# Reading the interface of a minibinder against a DUF2750 protein

A tryptophan, set in a helix beside a tyrosine and a phenylalanine, is the landmark of this site. The target is a DUF2750 domain-containing protein from Alteromonadaceae, and the binder is an 88-residue helical miniprotein. Every structure and outcome here is computed, and none has been measured at the bench.

Target sequence: MATAIPTDVETLIENIRIEQFWWDGVQIKIPFHCVYACIPNPVADEWKLINGVKVPLIRVDKYLIPLWDPFHQNMSEMPKLAVVISHHKGNQFGLFAYPADHIDEHIMLSYDEWFETQSSFQ

Starting binder: NFLSKDSIIINLLIGLFKEILQYLLGGSKEAEELKRDLEEFVEKKGASPEEVYEKIKKALKKVFKEKNISEESAEKVLKRFKKLKDLQ

The two are predicted to dock like this:
């Protein structure tokens, strides 16, 4: 006898969880599934000069990844939080970390609501 | 946005797939194998949203058959994945 999908699965396919975090007065909203990890009090394993900007590198699992603001701000001090983000560029999976002062409560949007905000970004 | 649309879409496809498998198969060995197979596919090949979607569709159809999920319910789930892979 055929069965319906669980109610929790119905909720998952209709709604998207959006993580919200703040860095230096700027709020970033990103889907939960793009967040690989959140690391409190990150520690730099080393520092690297990238395009004239001194960028700390932090160890996350087997990866040594950059922690920096992609809008070119130098990091004078390590942030309270590192939000580790997964990306898929070309044929390459990768990680990088964005600094944060704190993370707000997530929000839940319907996929229709979320798609509309993505279209207006064009 | 500092992430490409393809990057966001692929993360959503993979993440939603993993969550659905958790509800349908729990922490079973089958669920772990399916998750690992998809992760390896994406990491080694650098897959497009379409390629990830096709891989997920095949895996989910197998699971829906095993769990005797109704065709109507299965189509509802697969439609969400299809809409995600087509997001511009």
């Amino acid at each position: 006898m055929a069965t319906a999908i669980p109610t929790d699965v119905e909720t998952l396919i209709e709604n998207i969880r959006i993580e919200q975090f703040w860095w230096d007065g700027v709020q970033i909203k990103i889907p939960f599934h793009c967040v690989y990890a959140c690391i409190p009090n990150p520690v730099a394993d080393e520092w690297k000069l990238i395009n004239g900007v001194k960028v700390p590198l932090i160890r996350v699992d087997k990866y040594l990844i950059p922690l920096w603001d992609p809008f070119h701000q130098n990091m004078s001090e390590m942030p309270k939080l590192a939000v580790v983000i997964s990306h898929h560029k070309g044929n390459q999976f990768g990680l990088f970390a964005y600094p944060a002062d704190h993370i707000d409560e997530h929000i839940m949007l319907s996929y229709d609501e979320w798609f509309e905000t993505q279209s207006s970004f064009q | 946005n500092f992430l490409s649309k393809d990057s966001i879409i692929i993360n959503l496809l993979i993440g939603l797939f993993k969550e659905i498998l958790q509800y349908l198969l729990g922490g079973s060995k089958e669920a772990e194998e399916l998750k690992r197979d998809l992760e390896e596919f994406v990491e080694k090949k650098g897959a497009s949203p379409e390629e990830v979607y096709e891989k997920i569709k095949k895996a989910l159809k197998k699971v829906f058959k095993e769990k005797n999920i109704s065709e109507e319910s299965a189509e509802k789930v697969l439609k969400r994945f299809k809409k995600l892979k087509d997001l511009q």

Each round compares a set of binder mutations with the baseline, the best design so far. Mutations come in groups, so reasons for an outcome are inferences.

## Round 1

The binder's Asn11 hydrogen-bonds to target Ser86 and His88, while its Arg80 forms a salt bridge with target Glu14. Do lysine in place of Asn11 and isoleucine in place of Arg80 strengthen or weaken the complex?

Prediction: They weaken it greatly. Lys11 keeps a hydrogen bond to Ser86 but loses those to its backbone and to His88. Ile80 gives up the salt bridge and a bond to the backbone of target Ile13. Either loss could be responsible.

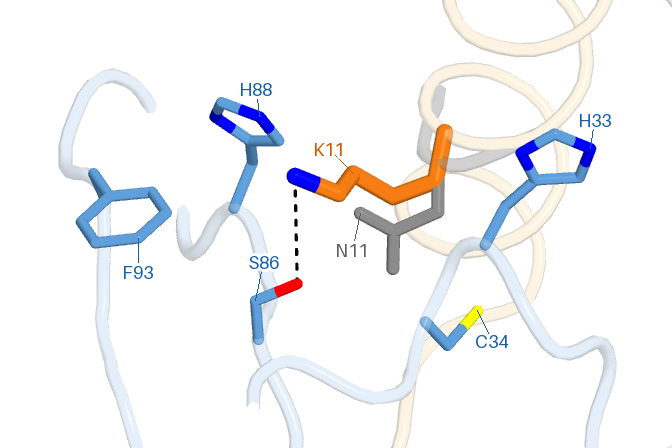
Lysine in place of Asn11 near target Ser86 and His88, with the old side chain gray, the new one orange and target residues blue. Throughout, dashed lines are the polar contacts of just the one model drawn; the discussion ignores those that don't recur across predictions.

## Round 2

The binder's Ser73 lies against target Ala4 and Ile5, hydrogen-bonding to the latter's backbone. Could you say whether isoleucine in place of Ser73, with threonine in place of Asn11, is likely to hurt the interaction?

Prediction: Yes, badly. Thr11 bonds to target His88 but not Ser86, and Ile73 finds no stable partner. Threonine may be too short to reach both residues, and isoleucine too bulky for its spot.

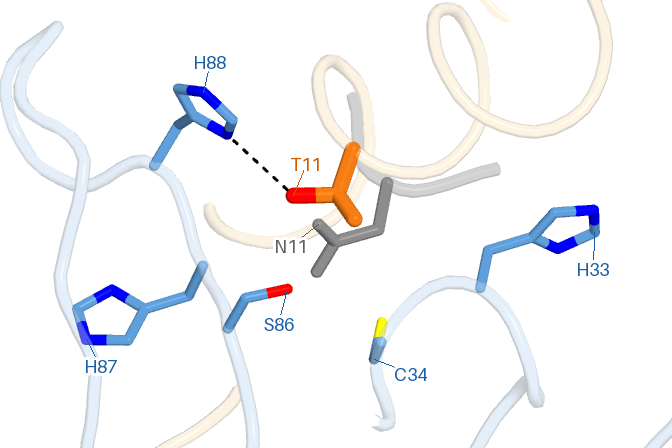
Threonine in place of Asn11, with target Cys34, Ser86 and His88.

## Round 3

The binder's Ile8 touches target Cys34 and Trp114, Ile20 touches target Val9, and Leu84 touches target Tyr111 and Phe115. How would threonine in place of Ile8, asparagine in place of Ile20 and tyrosine in place of Leu84 change the interaction?

Prediction: They would weaken it sharply. The model cannot place this binder reliably, so there are no new contacts to read. Adding polar groups to a largely hydrophobic face is a plausible cause.

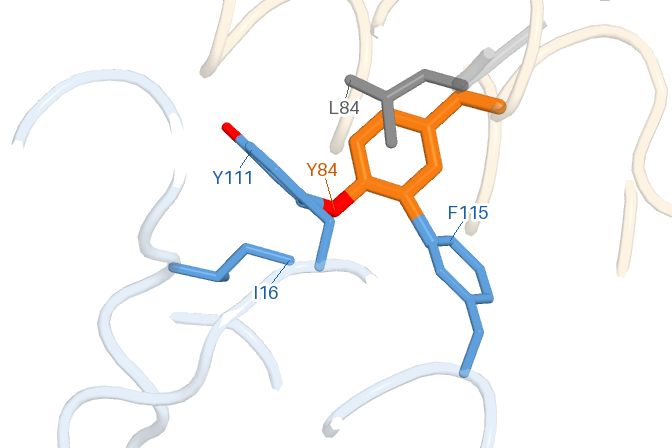
Tyrosine in place of Leu84, with target Ile16, Tyr111 and Phe115.

## Round 4

The binder's Leu12 nestles among target Ile16, Pro31, His33 and Trp114. Does lysine in place of Leu12, with aspartate in place of Ser73 and methionine in place of Leu84, strengthen the binder's hold?

Prediction: No, binding gets far weaker. Again no dependable arrangement emerges. Burying lysine's charge among nonpolar neighbours is usually costly, though the other mutations may contribute.

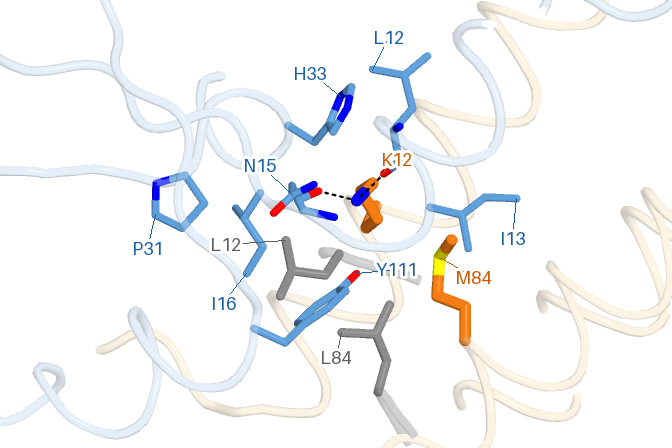
Lysine in place of Leu12 and methionine in place of Leu84, with target Ile16, Pro31, His33 and Tyr111.

## Round 5

The binder's Ser70 pairs backbone to backbone with target Thr3. Its Lys76 touches target Ile13 and forms a salt bridge with target Glu10. Do threonine in place of Ser70 and arginine in place of Lys76 strengthen or weaken the complex?

Prediction: They strengthen it, and both enter the baseline. Thr70 keeps the backbone bond and adds packing against target Ala2 and Thr3, while Arg76 keeps the salt bridge but leaves Ile13. The extra methyl group or arginine's broader charged tip could explain the gain.

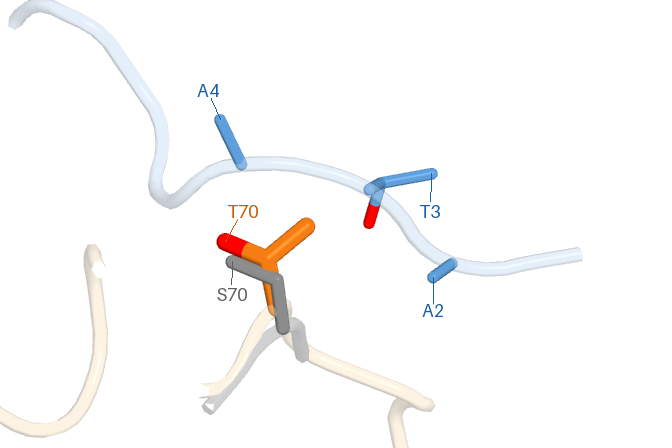
Threonine in place of Ser70, with target Ala2, Thr3 and Ala4.

## Round 6

The binder's Glu19 rests against target Leu12 and hydrogen-bonds to target His33. Would you expect isoleucine in place of Glu19, with phenylalanine in place of Ser73, to hurt the interaction?

Prediction: Yes, severely. Ile19 loses His33, Phe73 touches target Ile5 without the hydrogen bond, and the binder shifts position. Neither new side chain can supply the polar bond it displaces.

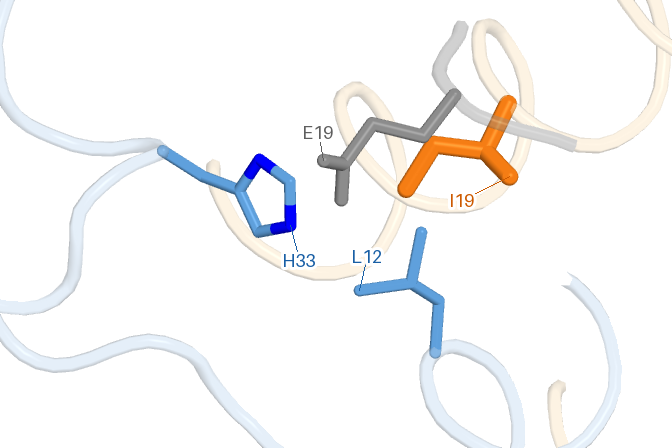
Isoleucine in place of Glu19, with target Leu12 and His33.

## Round 7

The binder's Tyr23 covers target Asp8, Val9 and Leu12. How would tryptophan in place of Tyr23, with tyrosine in place of Asn11, change the interaction?

Prediction: They would weaken it greatly. Trp23 moves toward target Ile5 and Pro6. Tyr11 touches more of the target and bonds to His88, but no longer hydrogen-bonds to Ser86. Extra bulk seems a poor substitute for asparagine's well-placed amide.

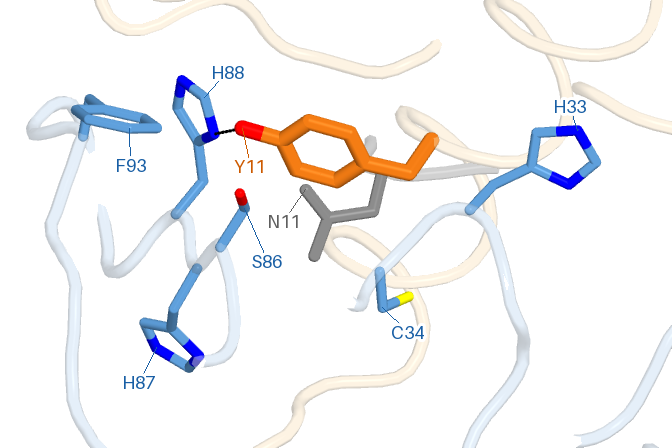
Tyrosine in place of Asn11, with target His33, Cys34, Ser86 and His88.

## Round 8

The binder's Ser7 hydrogen-bonds to the backbone of target His88, and its Leu24 touches target Pro6. Do glutamine in place of Ser7, lysine in place of Leu12 and valine in place of Leu24 strengthen the binder's hold?

Prediction: No, binding gets much weaker. The binder's placement is too uncertain to interpret. Lys12, shared with round 4, is a suspect, although it is never tested alone.

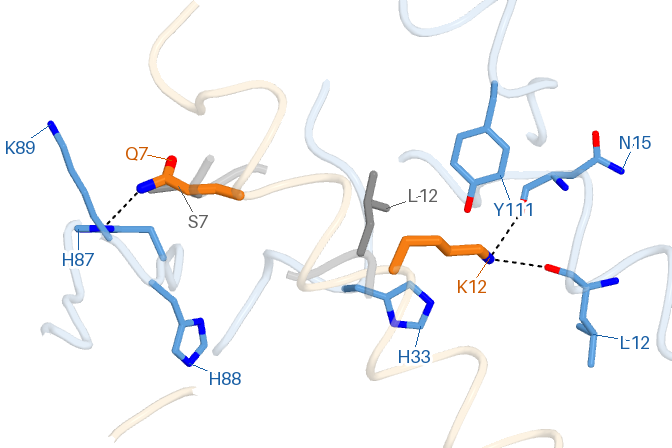
Lysine in place of Leu12 and glutamine in place of Ser7, with target His33, His87 and His88.

## Round 9

The binder's Ile8 and Leu12 both meet target Trp114, and its Tyr23 lies over target Asp8. Do methionine in place of Ile8, valine in place of Leu12 and lysine in place of Tyr23 strengthen or weaken the complex?

Prediction: They strengthen it, and all three join the baseline. Met8 keeps target Cys34 and Trp114 while reaching Pro31 and Gln118. The smaller Val12 retains target Ile16 and Pro31. Lys23 preserves tyrosine's contacts and adds a salt bridge with Asp8. Better hydrophobic fit and the new charge pair may both help.

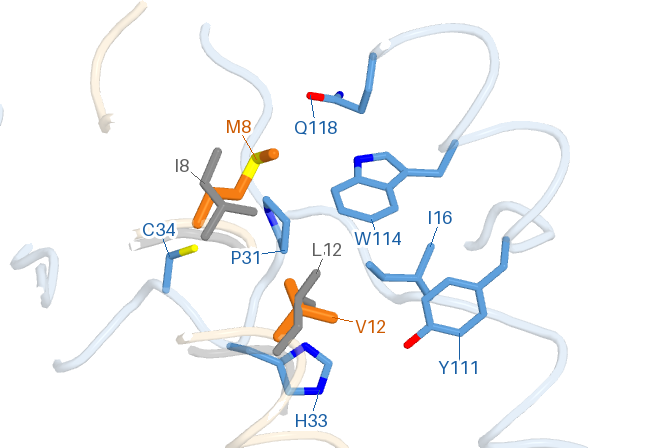
Valine in place of Leu12 and methionine in place of Ile8, with target Ile16, Pro31, Cys34, Trp114 and Gln118.

## Round 10

The binder's Ile10 touches target His88, Ala47 has no lasting partner, and Lys67 grazes target Thr3. Could you say whether valine in place of Ile10, serine in place of Ala47 and alanine in place of Lys67 are likely to hurt the interaction?

Prediction: No, it probably stays the same, so the baseline stands. Val10 still meets His88, and Ala67 still grazes Thr3. Ser47 gains a hydrogen bond to the backbone of target Gly90, with no evident benefit.

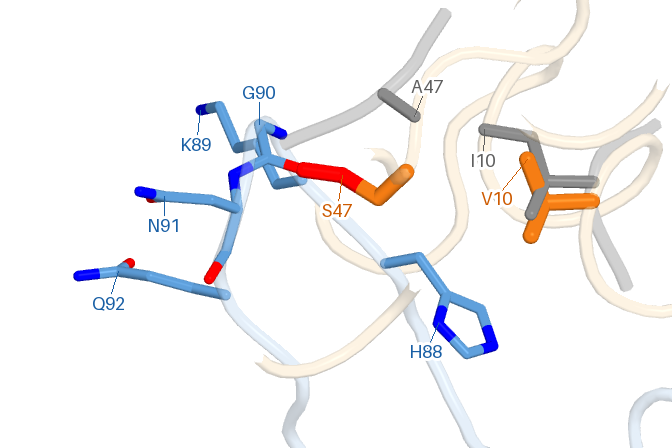
Serine in place of Ala47 and valine in place of Ile10, with target His88 and Gly90.

## Round 11

The binder's Met8 spans target Pro31, Cys34, Trp114 and Gln118, while its Glu19 bonds to target His33. How would glutamine in place of Met8 and valine in place of Glu19 change the interaction?

Prediction: They would weaken it sharply. Gln8 keeps only Cys34, and Val19 only target Leu12. Glutamine resembles methionine in length but is probably too polar here, and valine cannot hydrogen-bond to His33.

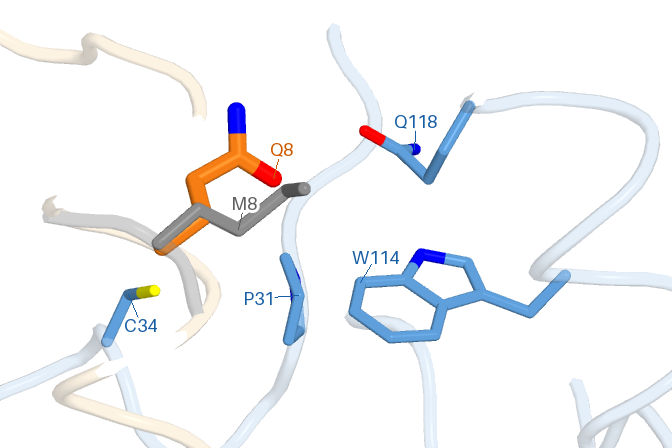
Glutamine in place of Met8, with target Pro31, Cys34, Trp114 and Gln118.

## Round 12

The binder's Phe2 touches target Pro70 and Tyr98, and its Lys5 bonds to the backbone of target Gln118. Do histidine in place of Phe2 and leucine in place of Lys5 strengthen the binder's hold?

Prediction: No, binding stays roughly where it was, and neither is kept. His2 meets target Trp68 instead, and Leu5 only brushes target Gln118 and Gln122. The original contacts look dispensable.

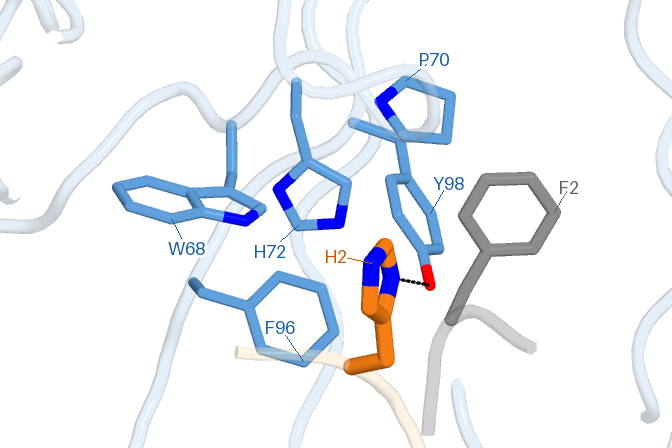
Histidine in place of Phe2 near target Trp68, Pro70 and Tyr98, with the old binder overlaid on the new pose.

## Round 13

The binder's Lys23 pairs with target Asp8, and its Leu84 leans on target Tyr111 and Phe115. Do isoleucine in place of Lys23 and phenylalanine in place of Leu84 strengthen or weaken the complex?

Prediction: They weaken it greatly. Ile23 adds target Pro6 and Phe84 adds target Trp114, but the salt bridge disappears. That loss, or crowding by the new ring, may outweigh the added packing.

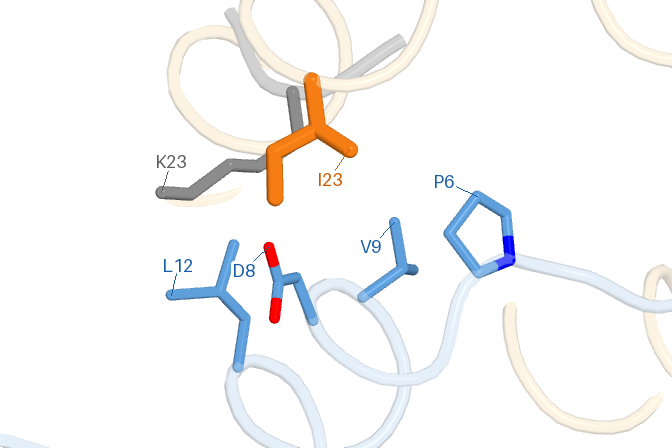
Isoleucine in place of Lys23, with target Pro6, Asp8, Val9 and Leu12.

## Round 14

The binder's Thr70 lies along target Ala2 and Thr3. Would you expect serine in place of Thr70, with proline in place of Phe2 and isoleucine in place of Leu84, to hurt the interaction?

Prediction: No, it probably stays the same, and the baseline holds. Pro2 retains target Tyr98, Ile84 keeps leucine's partners, and Ser70 loses packing but keeps the backbone bond. This hints that Arg76 matters more than Thr70 in round 5, though neither is isolated.

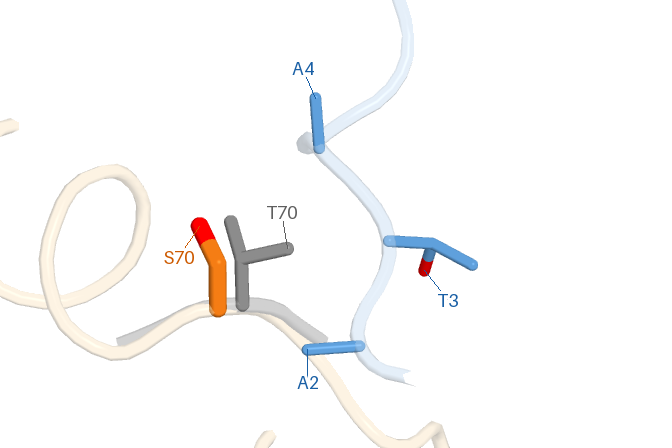
Serine in place of Thr70, with target Ala2, Thr3 and Ala4.

## Round 15

The binder's Glu43 rests against target Phe93. How would arginine in place of Glu43, with histidine in place of Phe2, change the interaction?

Prediction: They likely wouldn't change it, and neither is adopted. Arg43 skims target Asn91 and Phe93, and His2 skims target Phe96 and Tyr98. Tolerance of a charge reversal suggests that position 43 is peripheral.

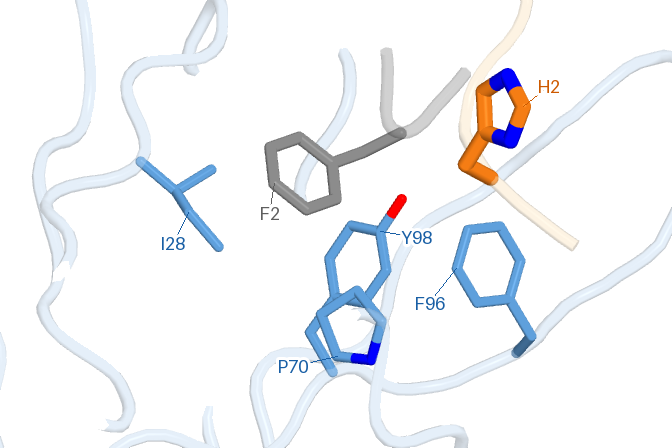
Histidine in place of Phe2, with target Pro70, Phe96 and Tyr98.

## Round 16

The binder's Gly15, in its first helix, lightly contacts target His33. Does proline in place of Gly15, with lysine in place of Leu84, strengthen the binder's hold?

Prediction: No, binding gets far weaker. Pro15 presses against His33, but Lys84 loses target Tyr111 and scarcely reaches Phe115. Proline may distort the helix, and lysine probably suits the aromatic patch poorly.

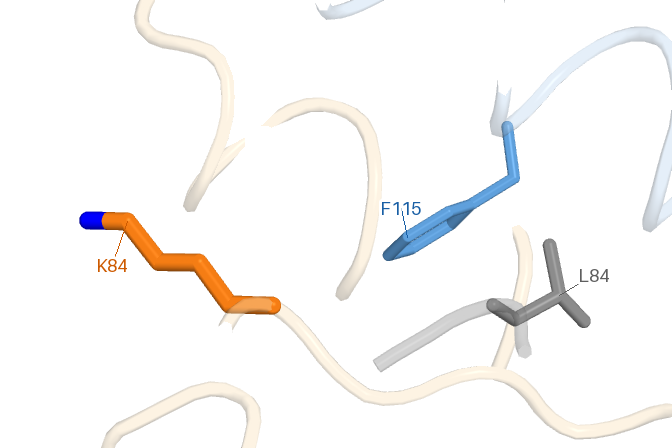
Lysine in place of Leu84 near target Phe115, with the old binder overlaid on the new pose.

## Round 17

The binder's Phe2 sits by target Pro70 and Tyr98, and its Leu84 by target Tyr111 and Phe115. Do histidine in place of Phe2 and isoleucine in place of Leu84 strengthen or weaken the complex?

Prediction: They do neither, so the baseline stays. His2 makes only glancing contacts, while Ile84 keeps both aromatic partners. A branched hydrophobic side chain of leucine's size seems sufficient there.

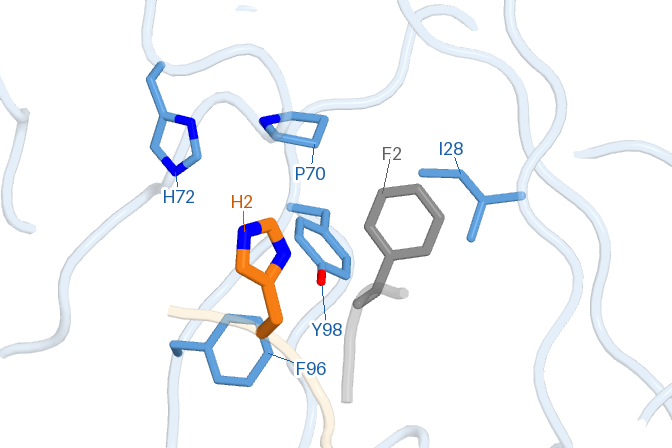
Histidine in place of Phe2, with target Pro70, His72, Phe96 and Tyr98.

## Round 18

The binder's Ser73 still bonds to the backbone of target Ile5. Could you say whether glycine in place of Ser73, with valine in place of Ile10, is likely to hurt the interaction?

Prediction: No, it probably stays the same, and the baseline is retained. Val10 keeps target His88, while Gly73 loses the bond and only brushes Ile5. Given the isoleucine, aspartate and phenylalanine variants, small size may matter more at position 73 than the hydrogen bond.

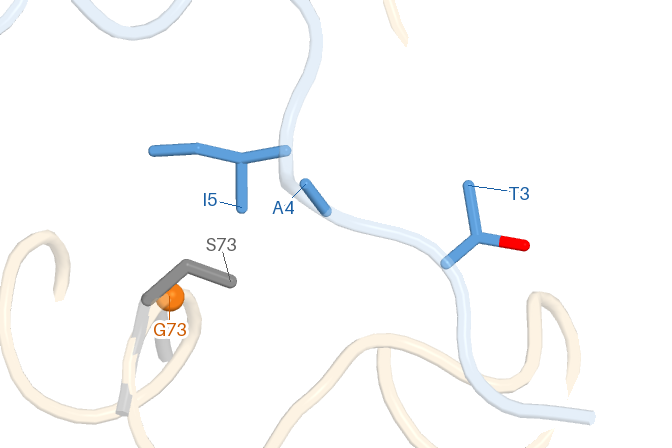
Glycine in place of Ser73, with target Thr3, Ala4 and Ile5.

## Round 19

The binder's Ile20 touches target Val9, and Thr70 adjoins target Ala2 and Thr3. Its Arg80 bonds to the backbone of target Ile13 and touches target Tyr111. How would methionine in place of Ile20, leucine in place of Thr70 and serine in place of Arg80 change the interaction?

Prediction: They would weaken it greatly. Met20 adds Ile13 and Leu70 adds target Ala4, but Ser80 loses both the hydrogen bond and Tyr111. As in round 1, removing arginine's long polar reach is a plausible cause.

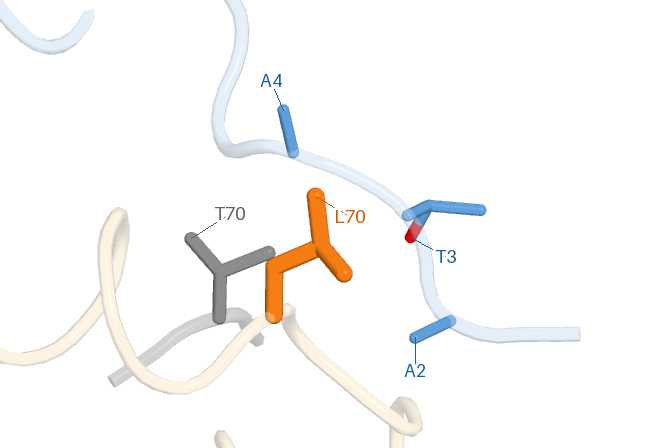
Leucine in place of Thr70, with target Ala2, Thr3 and Ala4.

## The final design

The best design is the baseline from round 9, carrying Met8, Val12, Lys23, Thr70 and Arg76. It is predicted to bind better than the starting binder, and its interface is modelled with confidence.

Final binder: NFLSKDSMIINVLIGLFKEILQKLLGGSKEAEELKRDLEEFVEKKGASPEEVYEKIKKALKKVFKEKNITEESAERVLKRFKKLKDLQ

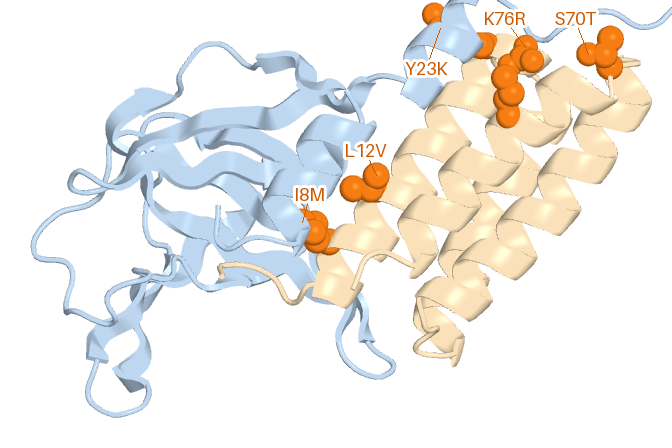
The final complex, with the target pale blue, the binder pale orange and side chains that differ from the start as orange spheres.

## What this target wants

The predictions favor hydrophobic side chains at the centre: methionine or isoleucine at binder position 8 against target Cys34 and Trp114, valine or leucine at 12 against target Ile16 and Pro31, and leucine or isoleucine at 84 against target Tyr111 and Phe115.

Around these, they favor specific polar partners. The binder's Asn11 serves target Ser86 and His88, Glu19 serves target His33, and Arg80 reaches the backbone of target Ile13. Positive charges at binder positions 23 and 76 complement target Asp8 and Glu10. Beside the target's N-terminus, serine or threonine suits binder position 70 and a small residue suits 73. Binder positions 2, 5, 10, 43, 47 and 67 tolerate the changes tried.

The predictions disfavor polar or charged groups at binder positions 8, 12 and 84, aromatic rings at 84, bulk at 73, proline at 15, and replacing Asn11, Glu19 or Arg80, although each lesson comes from combined mutations. Added contact alone does not ensure better predicted binding, especially when it costs a well-placed polar bond.